Variants of an antibody Fv against a Spiroplasma histidine triad protein

The target is a histidine triad protein from Spiroplasma: MENCIFCKIINKEIPSKVIYENEFTIAFLDVFPNSDGHCLVIPKKHFENFELTDDQYAFEVLKTKKEVIKILRNKLPVEPTGFNYISNQGEQAFQTVFHYHEHIIPKYVKEEGYTFVIKKDEAKMTDLEKLHQLFK

The starting Fv, with heavy (HC) and light (LC) chains each numbered sequentially: VH: QVQLVQSGAEVKKPGASVKVSCKASGYTFHHYNLNWMRQAPGQGLEWMGWIIPMYDYATYADKFQGRVTFTLDTSISTAYMELSRLRSDDTAVYYCARANPRYNYLGYWGQGTLVTVSS VL: DVVMTQSPLSLPVTLGQPASISCRSSQSLQDYYGNTRLHWYLQKPGQSPQLLIYLVSNRFSGVPDRFSGSGSGTDFTLKISRVEAEDVGVYYCMQTLPEPYTFGQGTKLEIK

Predicted complex (target, then binder):
Amino acid sequence: MENCIFCKIINKEIPSKVIYENEFTIAFLDVFPNSDGHCLVIPKKHFENFELTDDQYAFEVLKTKKEVIKILRNKLPVEPTGFNYISNQGEQAFQTVFHYHEHIIPKYVKEEGYTFVIKKDEAKMTDLEKLHQLFK
Amino acid sequence: QVQLVQSGAEVKKPGASVKVSCKASGYTFHHYNLNWMRQAPGQGLEWMGWIIPMYDYATYADKFQGRVTFTLDTSISTAYMELSRLRSDDTAVYYCARANPRYNYLGYWGQGTLVTVSS
Amino acid sequence: DVVMTQSPLSLPVTLGQPASISCRSSQSLQDYYGNTRLHWYLQKPGQSPQLLIYLVSNRFSGVPDRFSGSGSGTDFTLKISRVEAEDVGVYYCMQTLPEPYTFGQGTKLEIK
Repeated sequence: MENCIFCKIINKEIPSKVIYENEFTIAFLDVFPNSDGHCLVIPKKHFENFELTDDQYAFEVLKTKKEVIKILRNKLPVEPTGFNYISNQGEQAFQTVFHYHEHIIPKYVKEEGYTFVIKKDEAKMTDLEKLHQLFK
Repeated sequence: QVQLVQSGAEVKKPGASVKVSCKASGYTFHHYNLNWMRQAPGQGLEWMGWIIPMYDYATYADKFQGRVTFTLDTSISTAYMELSRLRSDDTAVYYCARANPRYNYLGYWGQGTLVTVSS
Repeated sequence: DVVMTQSPLSLPVTLGQPASISCRSSQSLQDYYGNTRLHWYLQKPGQSPQLLIYLVSNRFSGVPDRFSGSGSGTDFTLKISRVEAEDVGVYYCMQTLPEPYTFGQGTKLEIK
């Protein structure tokens, strides 16, 4: 394993606040949370992003996300009203740690916690019909 | 603009300690790791270790293990390197540098801090 | 530890002439995904080091195109197609594959 922060967490070199762990995956609280219960689910093998992750580990991550949601609903003092699930791939898409990870971000009220702003330039977008033709 | 601004030159006696600061600006502090290097007069560059601000976790090259400590004050986006039990051969320019998250190359360097250890 | 060996250690060059600097590692610098973790820095007189080339051959932002890098395995080369006065300084190769990260000894480029 190269000098990966999450590999060091898997190997117990960096302390983390683990909430679930099995043979293939580990889940731990994000240290810069957007809301109470914001956590990460990662495979215990190094893959830089979702696209490069072996199917076996990707499936195990999905299973662990479901288990973590159950834990969050049972253990948090205020039950989340919803969740955002996010995995960033590439620096331009805000990836900062290059080990595949899935964010689970609880929402309690719409105006607080994780929010987003969409900034699009209509003039740079391709006509939808022209774009669809590329897939035929 | 990414900037790393280091504290000023220091003169110390053998056996003392020194603490060099590195103030970061122009980026999100916990998204990037900081490396510390030194360069003795007329000599090459030597890697001392790095700190992971996201987890407040430091790794040191074996040569410096037990004498150097990397710390942070995240409220002011500042990293610190403290070297204890100074010897005359610790006289060097000390640098902080920000690492690329994926490949660890050092794209942005502080201006350097001269530490002189003399009796 | 990975040993990085540069040659030459001193490189006098006439203005406008090409320059070539060699760096050799004691082991492969290729990571699991096939990226080679070898980088080049220039330290101009009285300045901190600045990044020139990353991953063997990629120029960092703002670096003139007269600088190029090449190599594979354990042997790497930095080339300057036409040396300018501002290119004077010490050139270092660096590896970032295993810890500790290590630098070559440096190559001092001077104008004849």

All structures and outcomes here are computed predictions, and none comes from a laboratory measurement.

Q: HC H31 rests against target T96, and HC N33 grazes target I5. What does HC H31L/N33L do?

A: It comes out behind the starting design in the prediction. The variant cannot be placed reliably on the target, so its contacts are unknown. This part of CDR-H1 may prefer polar side chains, though either leucine could be responsible.

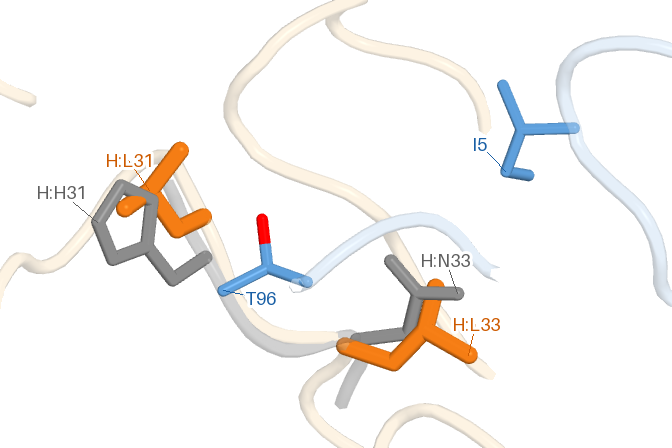
HC H31L/N33L near target I5 and T96, with old side chains gray, new ones orange and target residues blue. The close-ups each come from a single predicted structure, whose polar contacts are dashed; the description keeps to bonds found in a majority of the models.

Q: LC Y32, in CDR-L1, makes no consistent contact with the target. How does LC Y32Q fare?

A: Predicted binding is much stronger, and this variant becomes the current lead. The glutamine only brushes target H46, too little to explain so large a change. A smaller, flexible polar residue may simply fit better at the rim.

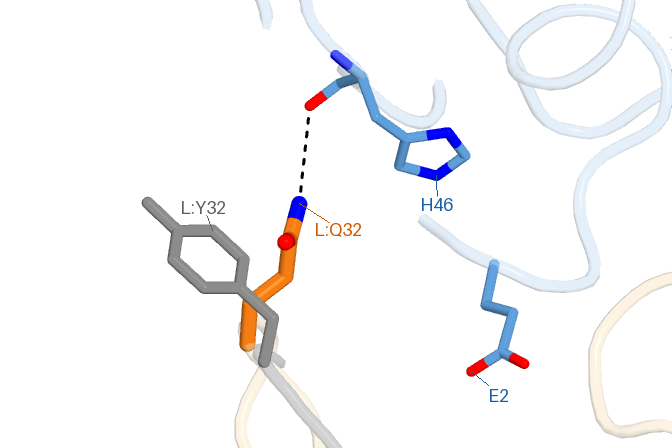
LC Y32Q with target E2 and H46.

Q: HC H31 lies against target T96, while HC Y32 just reaches target E91. What happens with HC H31M/Y32H?

A: The predicted effect is negative. Methionine still meets target T96, but the new histidine finds no lasting partner. Elsewhere, LC E99 gains contact with target N3, and LC Y33 loses its hydrogen bond to the target E48 backbone. Histidine may suit the polar threonine better than a greasy residue does, but neither trial at HC 31 isolates that position.

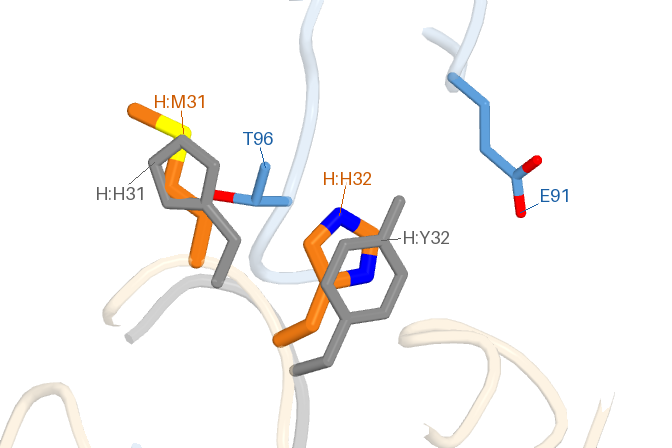
HC H31M/Y32H with target E91 and T96.

Q: HC H30 sits against target F32, and LC Q32 brushes target H46. What is the effect of HC H30I/LC Q32E?

A: The result is a large predicted loss. Isoleucine keeps the contact with target F32, the glutamate lies against target M1, and the LC Y33 hydrogen bond disappears. A negative charge may be unwelcome near target E2 and E48, although removing the histidine could also contribute.

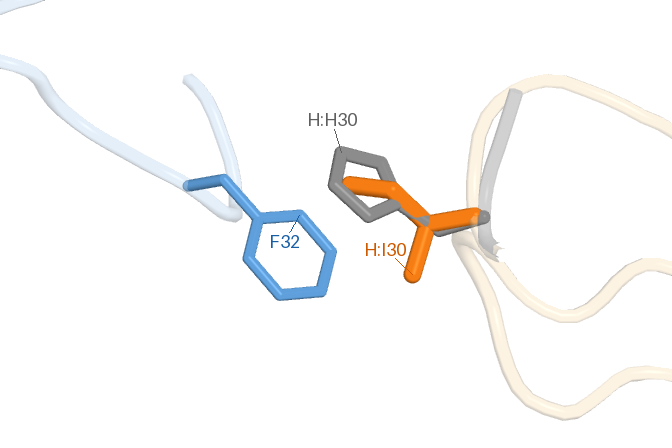
HC H30I with target F32.

Q: LC Y33 contacts target H46, E48 and L52 and hydrogen-bonds to the E48 backbone, while LC Y101 hydrogen-bonds to target N3. How does LC Y33R/Y101L compare?

A: Predicted binding is about the same, so the current lead stays. Arginine only skims target H46, F47 and L52, and leucine hardly reaches target N3. These thinner contacts do not explain the tie. Perhaps a positive charge near an acidic surface offsets the lost hydrogen bonds.

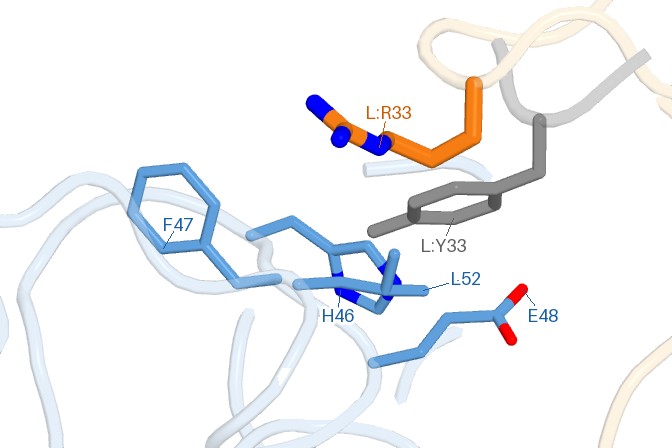
LC Y33R with target H46, F47, E48 and L52.

Q: HC Y55, in CDR-H2, nestles among target I5, F6, I9, I14 and V31. What does HC Y55L do?

A: Predicted affinity is far lower, and no dependable binding arrangement emerges. Leucine matches the hydrophobic character of this patch, but probably lacks the reach and shape to fill it as tyrosine does.

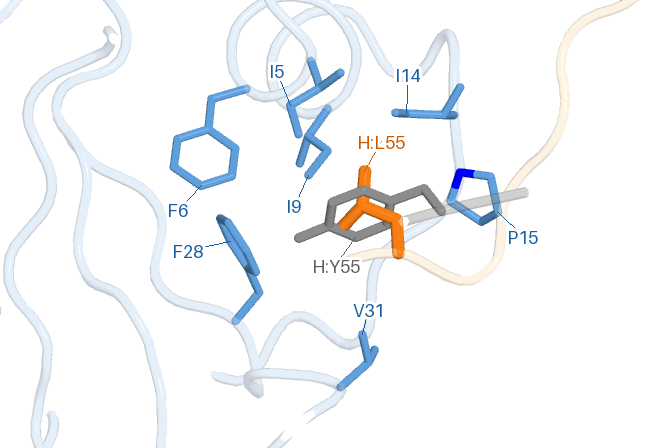
HC Y55L with the target patch around I5, F6, I9, I14 and V31.

Q: HC M54 leans on target F32 and V97, and HC T59 lightly touches target K8. What about HC M54K/T59Y?

A: This pair comes out far behind in the prediction, with a complex too uncertain to read. Lysine would put a charge against hydrophobic side chains, which is usually costly, and the bulkier tyrosine might crowd its surroundings. The trial cannot separate the two.

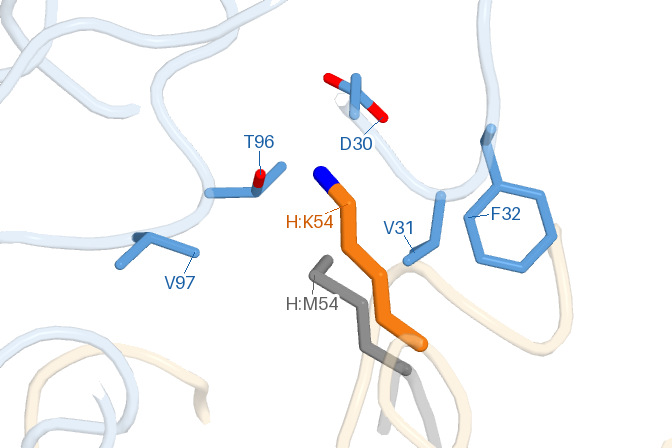
HC M54K with target D30, V31, F32, T96 and V97.

Q: HC I52 contacts target I5. In CDR-H3, HC R102 forms a salt bridge with target E48 and lies along target F98. How does HC I52W/R102L fare?

A: Predicted binding is much weaker. Tryptophan still meets target I5, now joined by HC Y57. Leucine touches target E48 and F98 but cannot form the salt bridge. Leaving that glutamate without a polar partner is a plausible cost, as is fitting a large ring into an isoleucine's space.

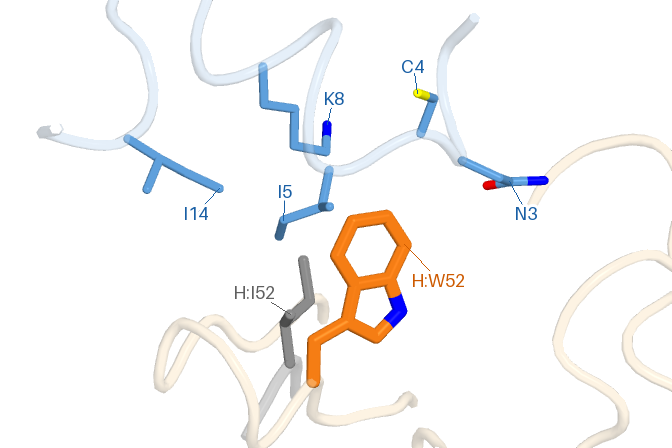
HC I52W with target N3, C4, I5, K8 and I14.

Q: HC Y55F keeps the ring that sits among target I5, F6, I9, I14 and V31, removing only its hydroxyl. What follows?

A: The predicted loss is large, and the Fv has no reliable placement. The hydroxyl may help orient the ring or interact with water at the edge of the patch. The tyrosine shows no hydrogen bond to the target, however, so the contacts leave the reason open.

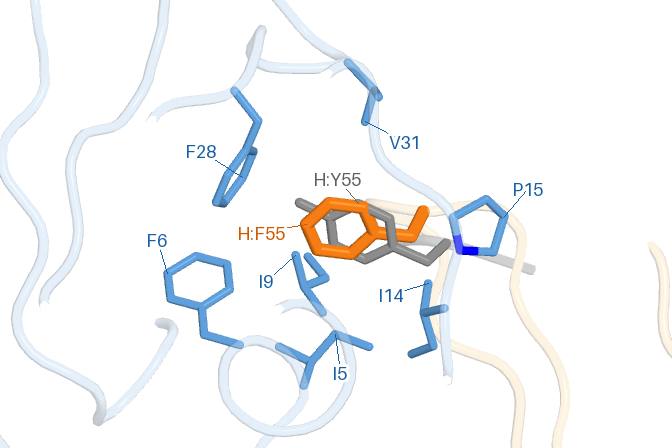
HC Y55F with the target patch around I5, F6, I9, I14 and V31.

Q: HC H30 rests on target F32. What does HC H30A do on its own?

A: It has a negative predicted effect. Alanine still touches target F32, but a methyl group presumably offers an aromatic ring less surface than histidine does. A preference for a flat ring would also fit the earlier trial containing HC H30I.

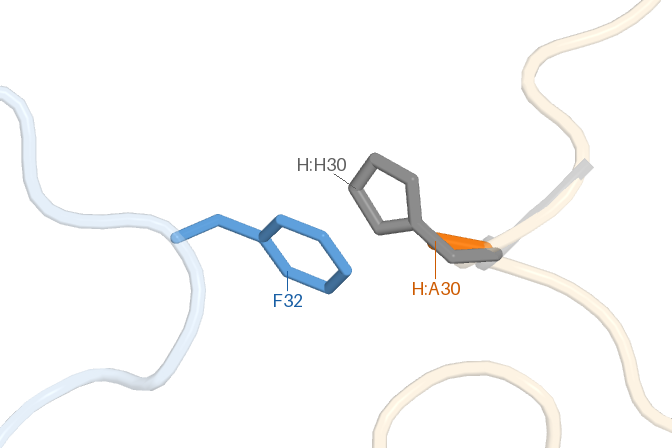
HC H30A with target F32.

Q: HC Y55H offers a different ring to the tyrosine's neighbors, target I5, F6, I9, I14 and V31. How does it compare?

A: It falls far behind the current lead in the prediction and gives no trustworthy view of the interface. Histidine is smaller and more polar than tyrosine. Together with leucine and phenylalanine, it suggests that this site needs tyrosine's combination of length, aromatic surface and polar tip.

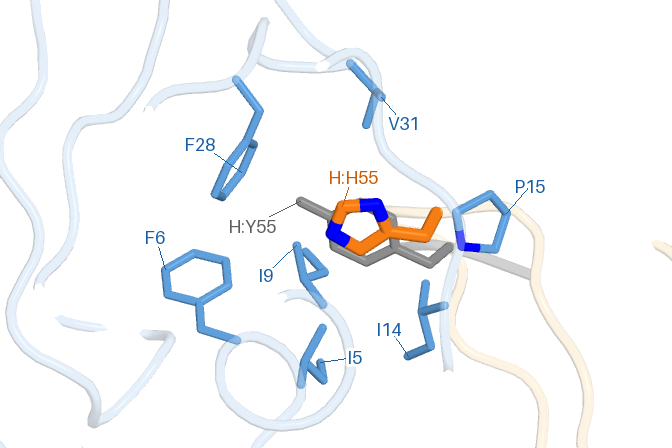
HC Y55H with the target patch around I5, F6, I9, I14 and V31.

Q: HC W50 presses against target N3, while LC P98, in CDR-L3, has no regular partner on the target. What happens with HC W50N/LC P98K?

A: The pair gives a predicted gain and joins the current lead. Asparagine makes no consistent target contact, and lysine just reaches target E2. LC Y33 loses both its hydrogen bond and its contact with target L52, so added packing is not the explanation. Attraction between the lysine and target E2 may help, as may removing a bulky ring beside the polar target N3.

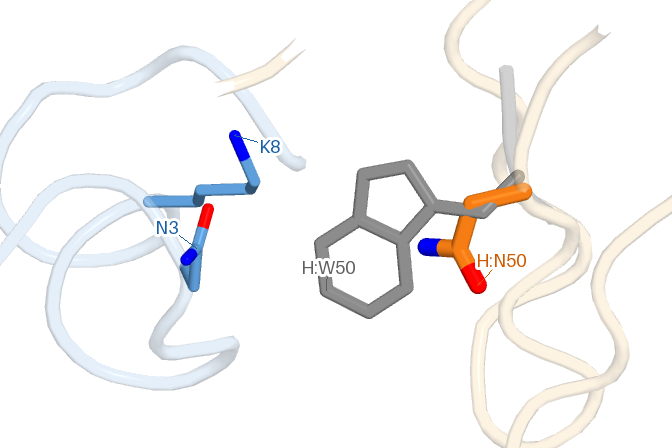
HC W50N with target N3 and K8.

Q: HC I52 lies against target I5, and HC N104 grazes target N3. What is the effect of HC I52N/N104D?

A: Predicted affinity is higher, and both mutations are carried forward. Each new residue keeps its predecessor's contact, while HC Y57 picks up target I5 and HC M54 lets go of target V97. CDR-H2 may settle differently around the asparagine. Yet the same HC Y57 contact appears with HC I52W/R102L, so it is no sufficient explanation, and neither mutation can take sole credit.

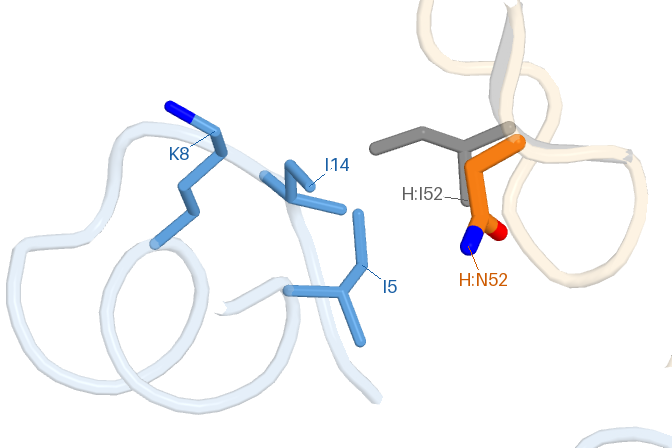
HC I52N with target I5, K8 and I14.

Q: HC N100 is in faint contact with target E91, and HC R102 pairs with target E48 while resting on target F98. What does HC N100Q/R102H do?

A: The prediction is essentially unchanged, and the current lead stays. Glutamine lies against target E91 and hydrogen-bonds to it. Histidine touches target E48 and F98, replacing the salt bridge with a hydrogen bond. The new glutamine bond may balance the lost charge pair, or a polar partner for target E48 may be enough.

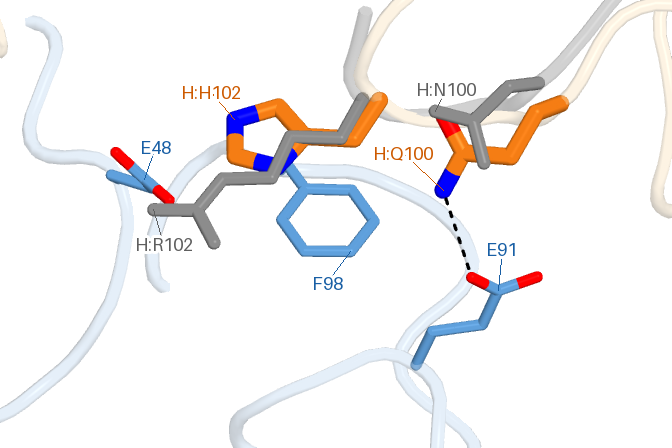
HC N100Q/R102H with target E48, E91 and F98.

The best design in the series carries HC W50N/I52N/N104D and LC Y32Q/P98K. Its predicted binding is much stronger than that of the start, and its interface is modelled with moderate confidence.

Its sequence is: VH: QVQLVQSGAEVKKPGASVKVSCKASGYTFHHYNLNWMRQAPGQGLEWMGNINPMYDYATYADKFQGRVTFTLDTSISTAYMELSRLRSDDTAVYYCARANPRYDYLGYWGQGTLVTVSS VL: DVVMTQSPLSLPVTLGQPASISCRSSQSLQDQYGNTRLHWYLQKPGQSPQLLIYLVSNRFSGVPDRFSGSGSGTDFTLKISRVEAEDVGVYYCMQTLKEPYTFGQGTKLEIK

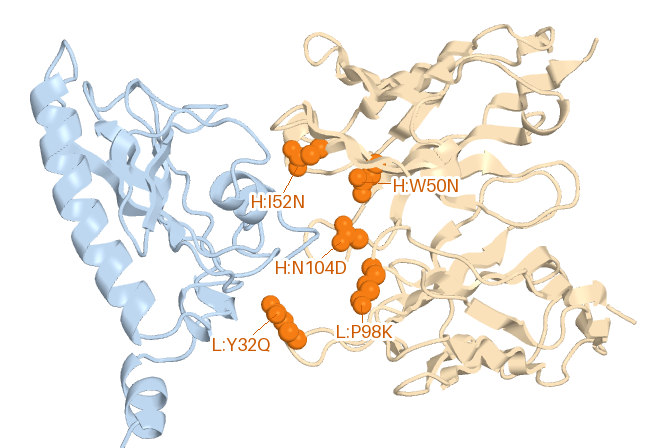
The final complex, with the target pale blue, the binder pale orange and side chains that differ from the start as orange spheres.

The predictions favor, above all, a tyrosine at HC 55, set into the hydrophobic patch of target I5, F6, I9, I14 and V31. Beside it, HC Y57 covers target I5, K8 and I14. They also favor keeping HC H30 and M54 against target F32, and HC H31 against target T96, though only HC 30 among these is tested alone. HC P101 and R102 cover target F98, and HC 102 appears to need a side chain that can form a salt bridge or hydrogen bond with target E48.

Around that core, the predictions favor polar residues: glutamine at LC 32 most clearly, then the pairs HC N50/LC K98 and HC N52/D104. In the final model, LC Y33 again hydrogen-bonds to the target E48 backbone and LC Y101 bonds to target N3, but replacing them together with arginine and leucine is tolerated. The changes to avoid are replacing HC Y55, even with phenylalanine, and trimming HC H30 to alanine. Paired mutations also argue, less directly, against lysine at HC 54, glutamate at LC 32, tryptophan at HC 52 and greasy residues at HC 31 or 102.